User: The target is a SWIM-type domain-containing protein from Thermofilaceae, possibly just one domain of it: MDEIARKAREVLRGNPPPELESLALAYRQLRSEFPGKSESWFYRAVYRALAGVETLREGHWLVKGFPELGDSRPFYNVWLAGGRYKCDCFYHAHGYSRERGICTHIAAVMLWRRQTRLSEFSPSGRQ

The starting design is a 64-residue minibinder: VSSLSDLSQEMKALNEFAWRKFEEYRAAQGRPEPTVSDEDMLDYTEFWAKNHARITAEFKRLRA

Backbone model:
């Protein structure tokens, strides 16, 4: 089991090490927003947020592809347009499909952005 | 050496290479140089989706 997989499971289990407390909080927030998504879906999102998100420019992120998560491309583009996240992971169907339809690449960007903001206010959370 | 830094640099280098291929594609069609507008991003992501295997293989060959 690789280190990233272990860390992702610690986050999902609700027993994160101190350096992952912000990501665990971001995960709990995301889970409450998308309660119909599976454990596997959240695992993949957290995995990507740990190891595969880079900011290219404001409103545009690269998300690394991981063959072990079923990815066929070395990276995916995620960007904001008109206040909505878009992703190129499915050529036409996923980036444009619905108001609440997101892929794990988009979810990873949301988690990554939230953990960054949560860390800026407090590593232990803000009251 | 930082493995996250190395991963980030390679992914960014591949993205830059892919964008340059997209620029060549647009120029071959006689179209204006692409920007980061939403319209051009949709065009780029379609290009990337259709061509990622070829582009990645070429990138790796040039770096071998």
């Amino acid at each position: 089991m690789d280190e990233i997989a272990r860390k992702a499971r610690e986050v999902l289990r609700g027993n994160p090490p101190p350096e992952l407390e912000s990501l665990a909080l971001a995960y709990r927030q995301l889970r409450s927003e998308f309660p119909g998504k599976s454990e596997s879906w959240f695992y993949r999102a957290v995995y990507r947020a740990l190891a595969g998100v880079e900011t290219l420019r404001e409103g545009h992120w690269l998300v690394k592809g991981f063959p072990e998560l079923g990815d066929s491309r070395p990276f995916y583009n995620v960007w904001l347009a008109g206040g909505r996240y878009k992703c190129d992971c499915f050529y036409h169907a996923h980036g444009y499909s619905r108001e609440r339809g997101i892929c794990t690449h988009i979810a990873a960007v949301m988690l990554w952005r939230r953990q960054t903001r949560l860390s800026e206010f407090s590593p232990s959370g803000r009251q | 050496v930082s493995s996250l830094s190395d991963l980030s640099q390679e992914m960014k280098a591949l993205n830059e290479f892919a964008w340059r291929k997209f620029e060549e594609y647009r120029a071959a069609q006689g179209r204006p140089e692409p920007t980061v507008s939403d319209e051009d991003m949709l065009d780029y992501t379609e290009f990337w989706a259709k061509n990622h295997a070829r582009i990645t293989a070429e990138f790796k060959r040039l770096r071998a």

How does it sit?

Model: Every structure and binding outcome here is computed, not measured. The binder lays two helices across the target's strands and neighbouring loops. In the first, Ser8 and Lys12 engage target Glu54, while Met11, Leu14 and Asn15 gather around target Phe75. In the second, Asp38, Met41, Leu42 and Thr45 surround target Trp79, Ala49 meets target Tyr91, and Trp48 lies against target Pro74 and Phe75.

User: Is it true that L14S with W48F would leave binding unaffected?

Model: No, predicted binding drops. Binder Leu14 and Trp48 both cover target Pro74 and Phe75, and Trp48 hydrogen-bonds to the Phe75 backbone. Serine offers little hydrophobic surface and phenylalanine lacks the indole NH, so either could be responsible. The mutant has no reliable placement to inspect, and the starting design remains the current lead.

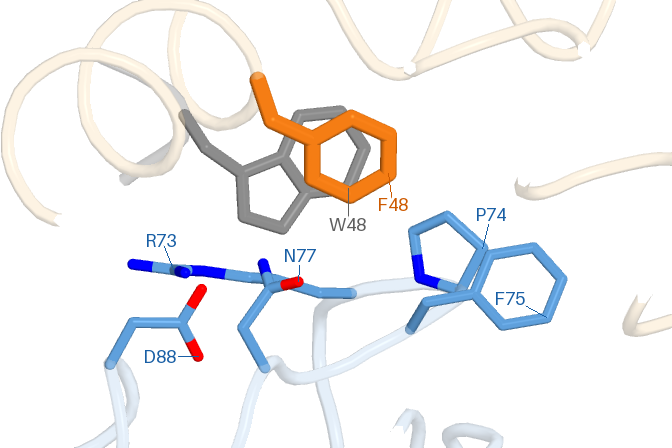
W48F near target Pro74 and Phe75, with the old side chain gray, the new one orange and target residues blue. Here and below, any dashes link polar atoms that lie close in one sampled model; the text counts only contacts that most of the models share.

User: Does L42E strengthen the binder's hold?

Model: No, predicted binding stays roughly where it was. Binder Leu42 rests on target Trp79, whereas glutamate forms a salt bridge with target Lys86. The charge pair may just offset the lost hydrophobic contact. The change is not kept.

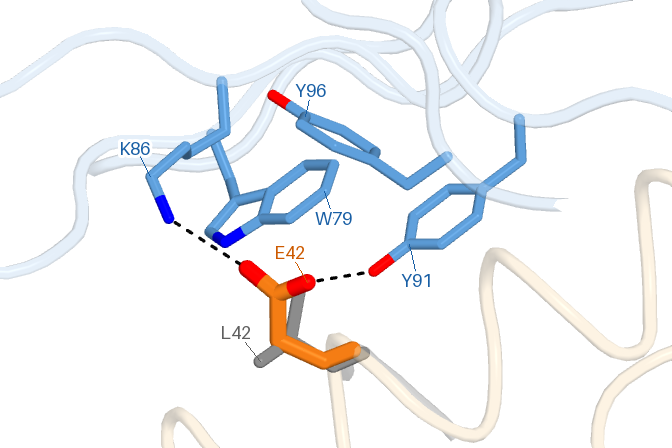
L42E with target Trp79, Lys86 and Tyr91.

User: Suppose L42E comes together with A49K. What happens to binding?

Model: It is predicted to decrease, and the mutant does not dock convincingly. Since L42E alone is about neutral, suspicion falls on A49K, at least in this pairing. Binder Ala49 sits against target Tyr91, where a long, charged lysine may not fit. The current lead stands.

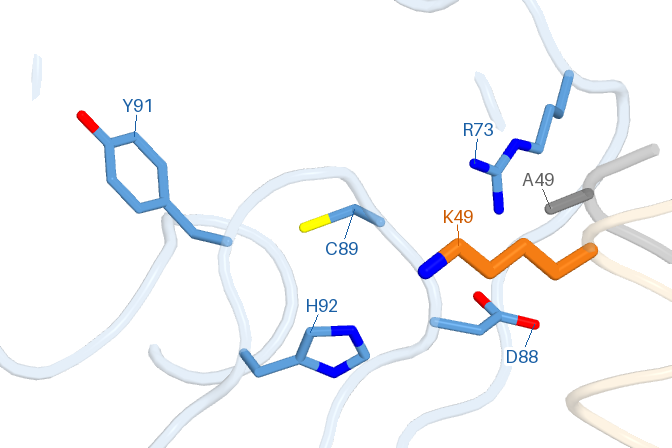
A49K with target Asp88, Tyr91 and His92.

User: Would S8N with N15Q compromise the hold?

Model: Unlikely; the modelled hold tightens, and this becomes the current lead. Binder Asn8 keeps serine's hydrogen bond to target Glu54. Gln15, a methylene longer than asparagine, retains target Leu62 and Phe75 and also reaches Leu56, although binder Leu7 leaves target Lys64. The extra reach may help, but the two changes share the result.

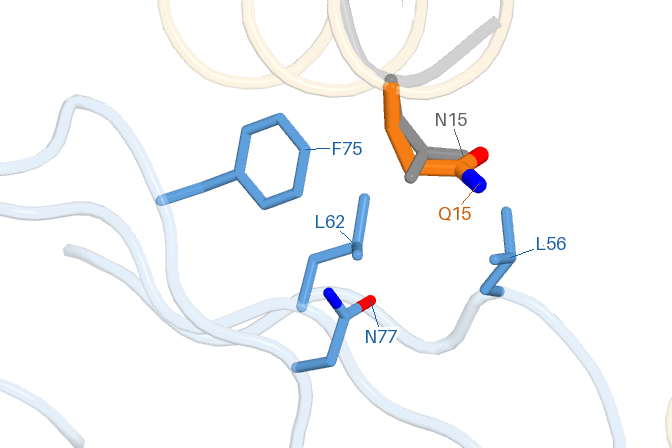
N15Q among target Leu56, Leu62 and Phe75.

User: Would L4V on that new lead leave binding unaffected?

Model: Yes, essentially unaffected in the prediction. Binder Leu4 only grazes target Leu50 and Ala51. Valine settles against Ala51, and binder Leu7 regains target Lys64, but these contacts at the rim seem to count for little. Leu4 stays.

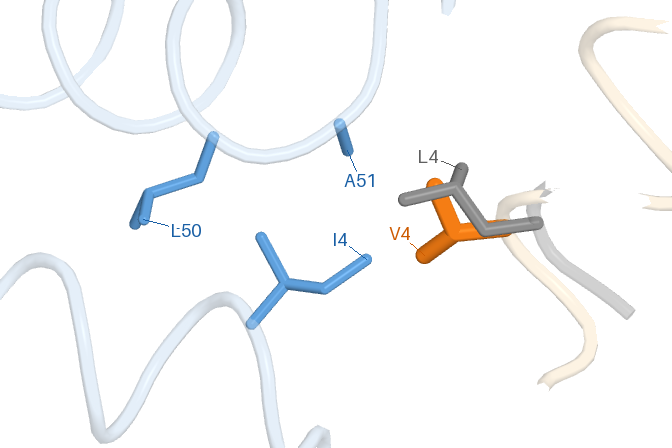
L4V beside target Ile4, Leu50 and Ala51.

User: Do V36P and D38Y strengthen the hold?

Model: No, predicted binding gets weaker, so neither is kept. In the binder's loop, Pro36 touches target Arg57 as valine does. Tyr38 keeps target Ala81 but loses aspartate's hydrogen bond to target Trp79, along with its negative charge near Lys86. That is a plausible cost, though proline could also constrain the loop unfavourably.

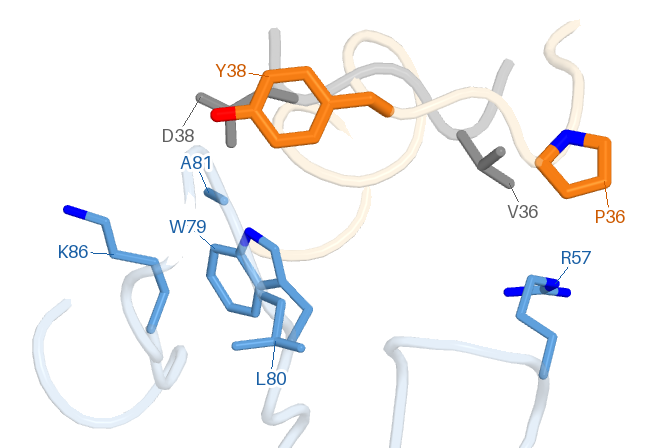
V36P and D38Y with target Arg57, Trp79, Ala81 and Lys86.

User: What happens to binding with M11I and D38M?

Model: Computed binding decreases, and the current lead stands. Binder Met11 spans target Glu54, Leu62, Lys64 and Phe75, while the shorter, branched isoleucine reaches only Phe75. Met38 touches target Trp79, Lys86 and Tyr96 without aspartate's hydrogen bond.

The whole binder also shifts. Its Gln9, Lys12 and Trp19 pick up target Glu54, the Thr55 backbone and Arg57, respectively, but Asn8 loses its bond to Glu54 and Leu14 leaves Pro74 and Phe75. The new contacts apparently fail to compensate.

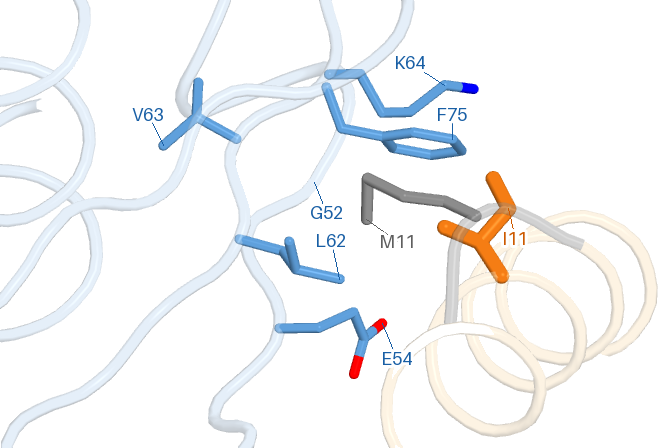
M11I with target Glu54, Leu62, Lys64 and Phe75.

User: Would M11W with M41F compromise the hold?

Model: Yes, predicted binding falls sharply, with no dependable bound arrangement. Binder Met11 nestles among target Leu62, Lys64 and Phe75, and Met41 lies against target His60 and Trp79. Methionine can bend to fit, whereas rigid rings may crowd either site. Both methionines stay.

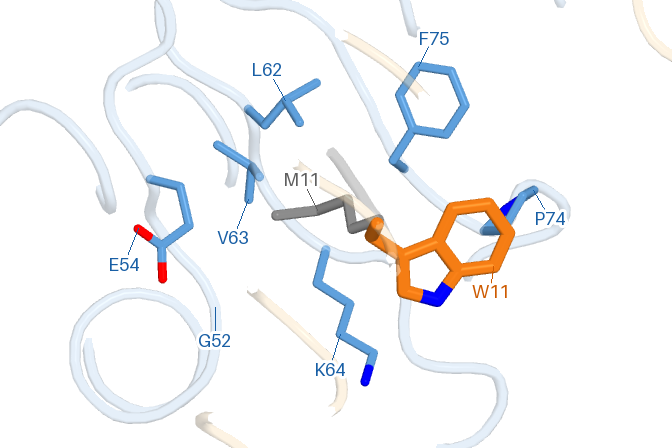
M11W with target Leu62, Lys64, Pro74 and Phe75.

User: Is it true that Q15W with K50L would make no difference?

Model: No, binding is expected to drop, and the pair is set aside. Binder Trp15 keeps glutamine's contacts with target Leu56, Leu62 and Phe75 and adds a hydrogen bond to Asn77. Binder Lys50 touches target Tyr91, but leucine finds no lasting partner. That loss or tryptophan's bulk might outweigh the added bond.

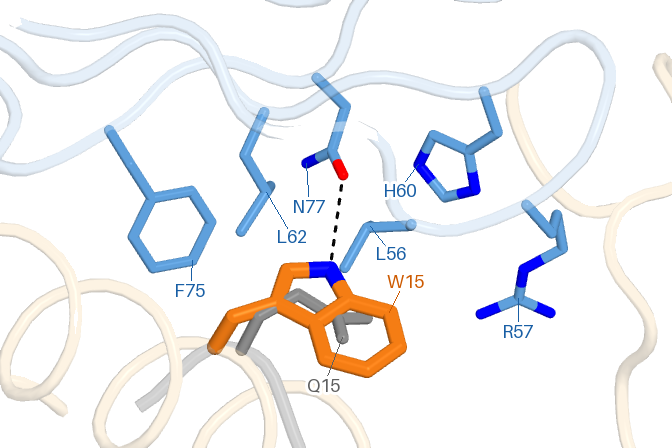
Q15W with target Leu56, Leu62, Phe75 and Asn77.

User: Does V36D strengthen the hold?

Model: Yes, it strengthens predicted binding and gives the new current lead. Binder Val36 leans on target Arg57, while aspartate only brushes it, so the contacts don't explain the gain. A negative charge near arginine may be attractive, or aspartate may suit the loop better, but no salt bridge appears.

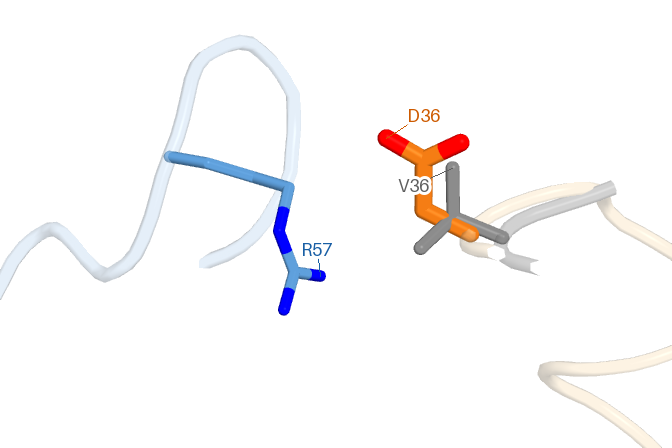
V36D beside target Arg57.

User: Suppose T45A and H52Y are added. What happens to binding?

Model: Predicted binding increases, and both join the current lead. Binder Ala45 keeps threonine's contacts with target Trp79 and Asp88 and gains Tyr91, perhaps because a smaller side chain lets the helix nestle closer. Binder His52 touches just target Arg73, while tyrosine extends along Ser72, Arg73 and Pro74 and hydrogen-bonds to Ser72. Either change, or both, could supply the gain.

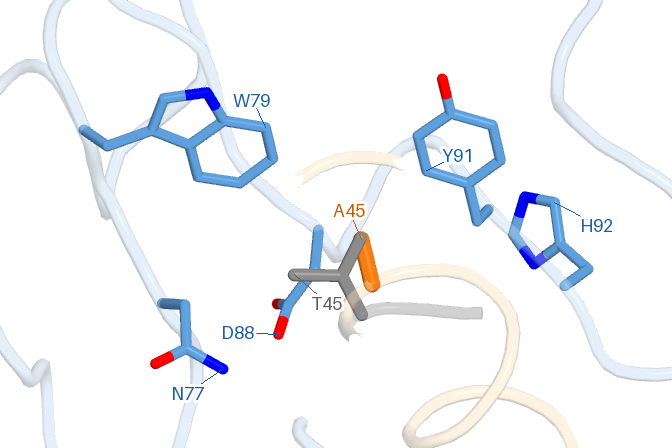
T45A with target Trp79, Asp88 and Tyr91.

User: Would Q15M with K50V compromise the hold?

Model: Yes, the modelled hold weakens, so neither is kept. Binder Met15 meets target Leu56, Leu62 and Phe75 just as glutamine does, but has no polar amide. Binder Lys50 now rests on target Ala93, which valine scarcely reaches, and valine is also less suited to a helix. As with Q15W and K50L, the two positions' effects cannot be separated.

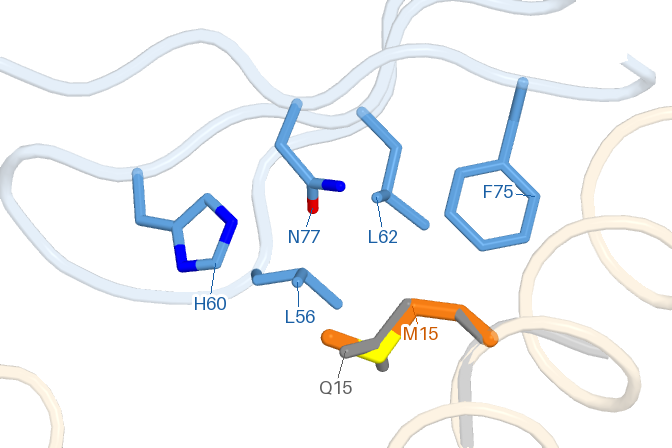
Q15M with target Leu56, Leu62 and Phe75.

User: Would A45L with Y52P leave binding unaffected?

Model: No, predicted binding drops steeply, and no trustworthy docking emerges. Leucine may overfill the space binder Ala45 occupies against target Trp79, Asp88 and Tyr91. Proline removes the ring and hydroxyl with which binder Tyr52 engages target Ser72 through Pro74, and it may kink the helix. The current lead stands.

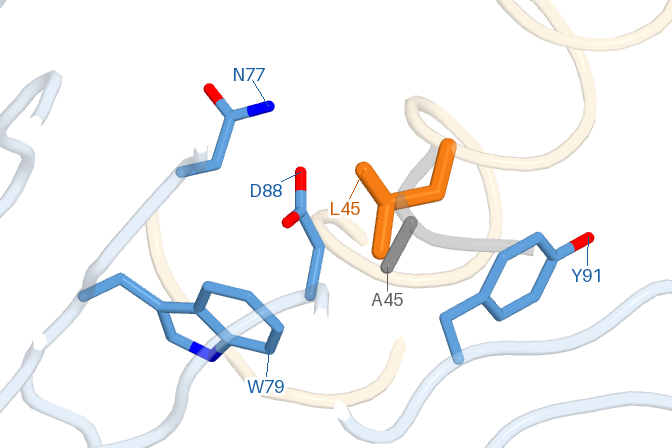
A45L with target Trp79, Asp88 and Tyr91.

User: Does L4I strengthen the hold?

Model: No, computed binding is about the same. Isoleucine keeps binder Leu4's contact with target Ala51 and adds the target's own Ile4. Together with L4V, this suggests that similar aliphatic side chains are interchangeable here. Leu4 remains.

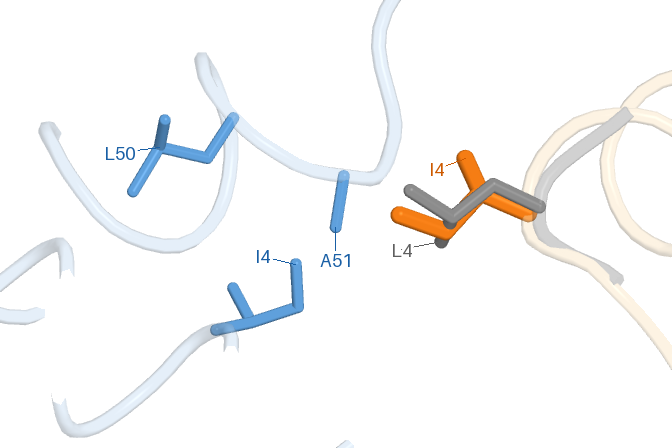
L4I near target Ile4, Leu50 and Ala51.

User: What happens to binding with T56D?

Model: It stays put in the prediction. Binder Thr56, on the second helix, hardly meets target Pro74. Aspartate makes fuller contact, but a proline ring offers a carboxylate no charge or hydrogen-bond donor, which may be why nothing is gained. Thr56 stays.

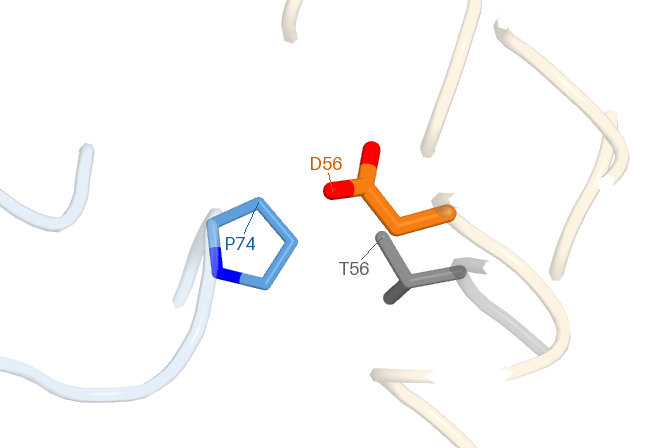
T56D beside target Pro74.

User: Would M11L with D38E compromise the hold?

Model: Yes, the predicted loss is large, however conservative the changes look. Binder Leu11 keeps target Leu62, Lys64 and Phe75 but loses Glu54. Glu38 preserves aspartate's contact with target Ala81 and salt bridge to Lys86, yet loses the hydrogen bond to Trp79.

Binder Lys12 gains a salt bridge to target Glu54, but Leu42 and Ala45 leave target Tyr91, and Tyr44 leaves target Asn77. Exact length and shape may matter at one or both changed positions for seating the second helix. Neither change is kept.

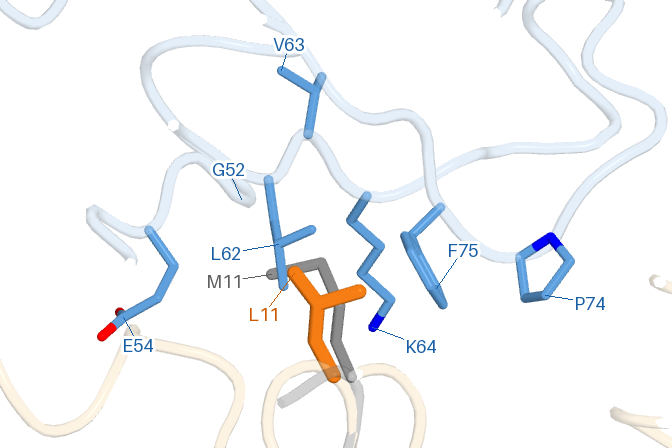
M11L with target Glu54, Leu62, Lys64 and Phe75.

User: Is it true that N8A would leave binding unaffected?

Model: No, predicted binding drops a long way, so Asn8 stays. Alanine still touches target Glu54 but cannot form binder Asn8's hydrogen bond to it. With no other change involved, that bond is the likely cause, and the original serine makes it too.

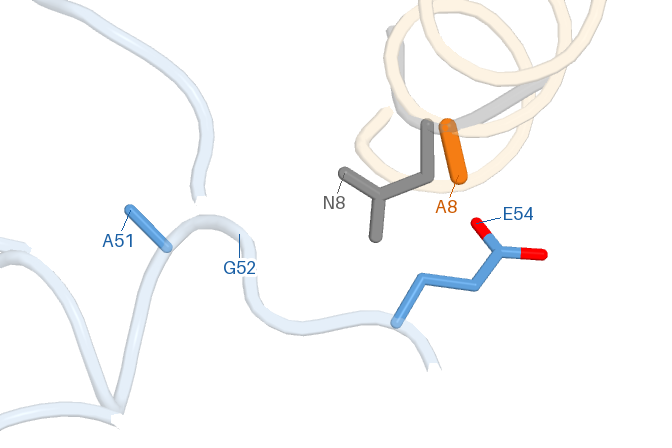
N8A with target Ala51, Gly52 and Glu54.

User: Which design comes out best overall?

Model: The one carrying S8N, N15Q, V36D, T45A and H52Y. It has a confidently modelled interface and is predicted to bind far better than the start.

Its sequence is: VSSLSDLNQEMKALQEFAWRKFEEYRAAQGRPEPTDSDEDMLDYAEFWAKNYARITAEFKRLRA

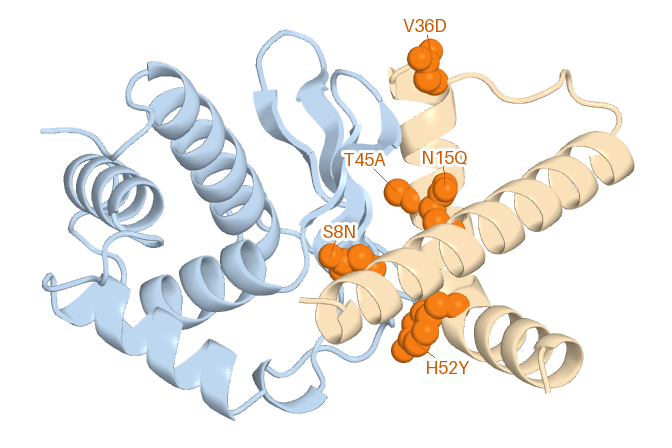
The whole final complex, with the target pale blue, the binder pale orange and side chains that differ from the start as orange spheres.

User: What does this target want from a binder?

Model: On the binder's first helix, the predictions favor a hydrogen-bond donor at position 8 for target Glu54, with asparagine in the best design. They favor flexible Met11, hydrophobic Leu14 and long, polar Gln15 around target Leu62 and Phe75. In the binder's loop, aspartate beats valine at position 36, near target Arg57.

On the second helix, they favor short, acidic Asp38 linking target Trp79 and Lys86, Met41 against Trp79, and small side chains at 45 and 49 facing target Tyr91. Lys50 reaches target Ala93, while aromatic Trp48 and Tyr52 cover the target's Ser72 to Phe75 stretch and hydrogen-bond to it. Binder positions 4, 42 and 56 tolerate the alternatives tried singly.

The clearest thing to avoid is losing the hydrogen bond at binder position 8. The predictions also discourage replacing Met11 or Asp38, shrinking Leu14 or Trp48, putting rings at 41, bulk at 45 or 49, proline at 52, or hydrophobic residues at 15 and 50. Those warnings come from paired changes, so each is less certain individually.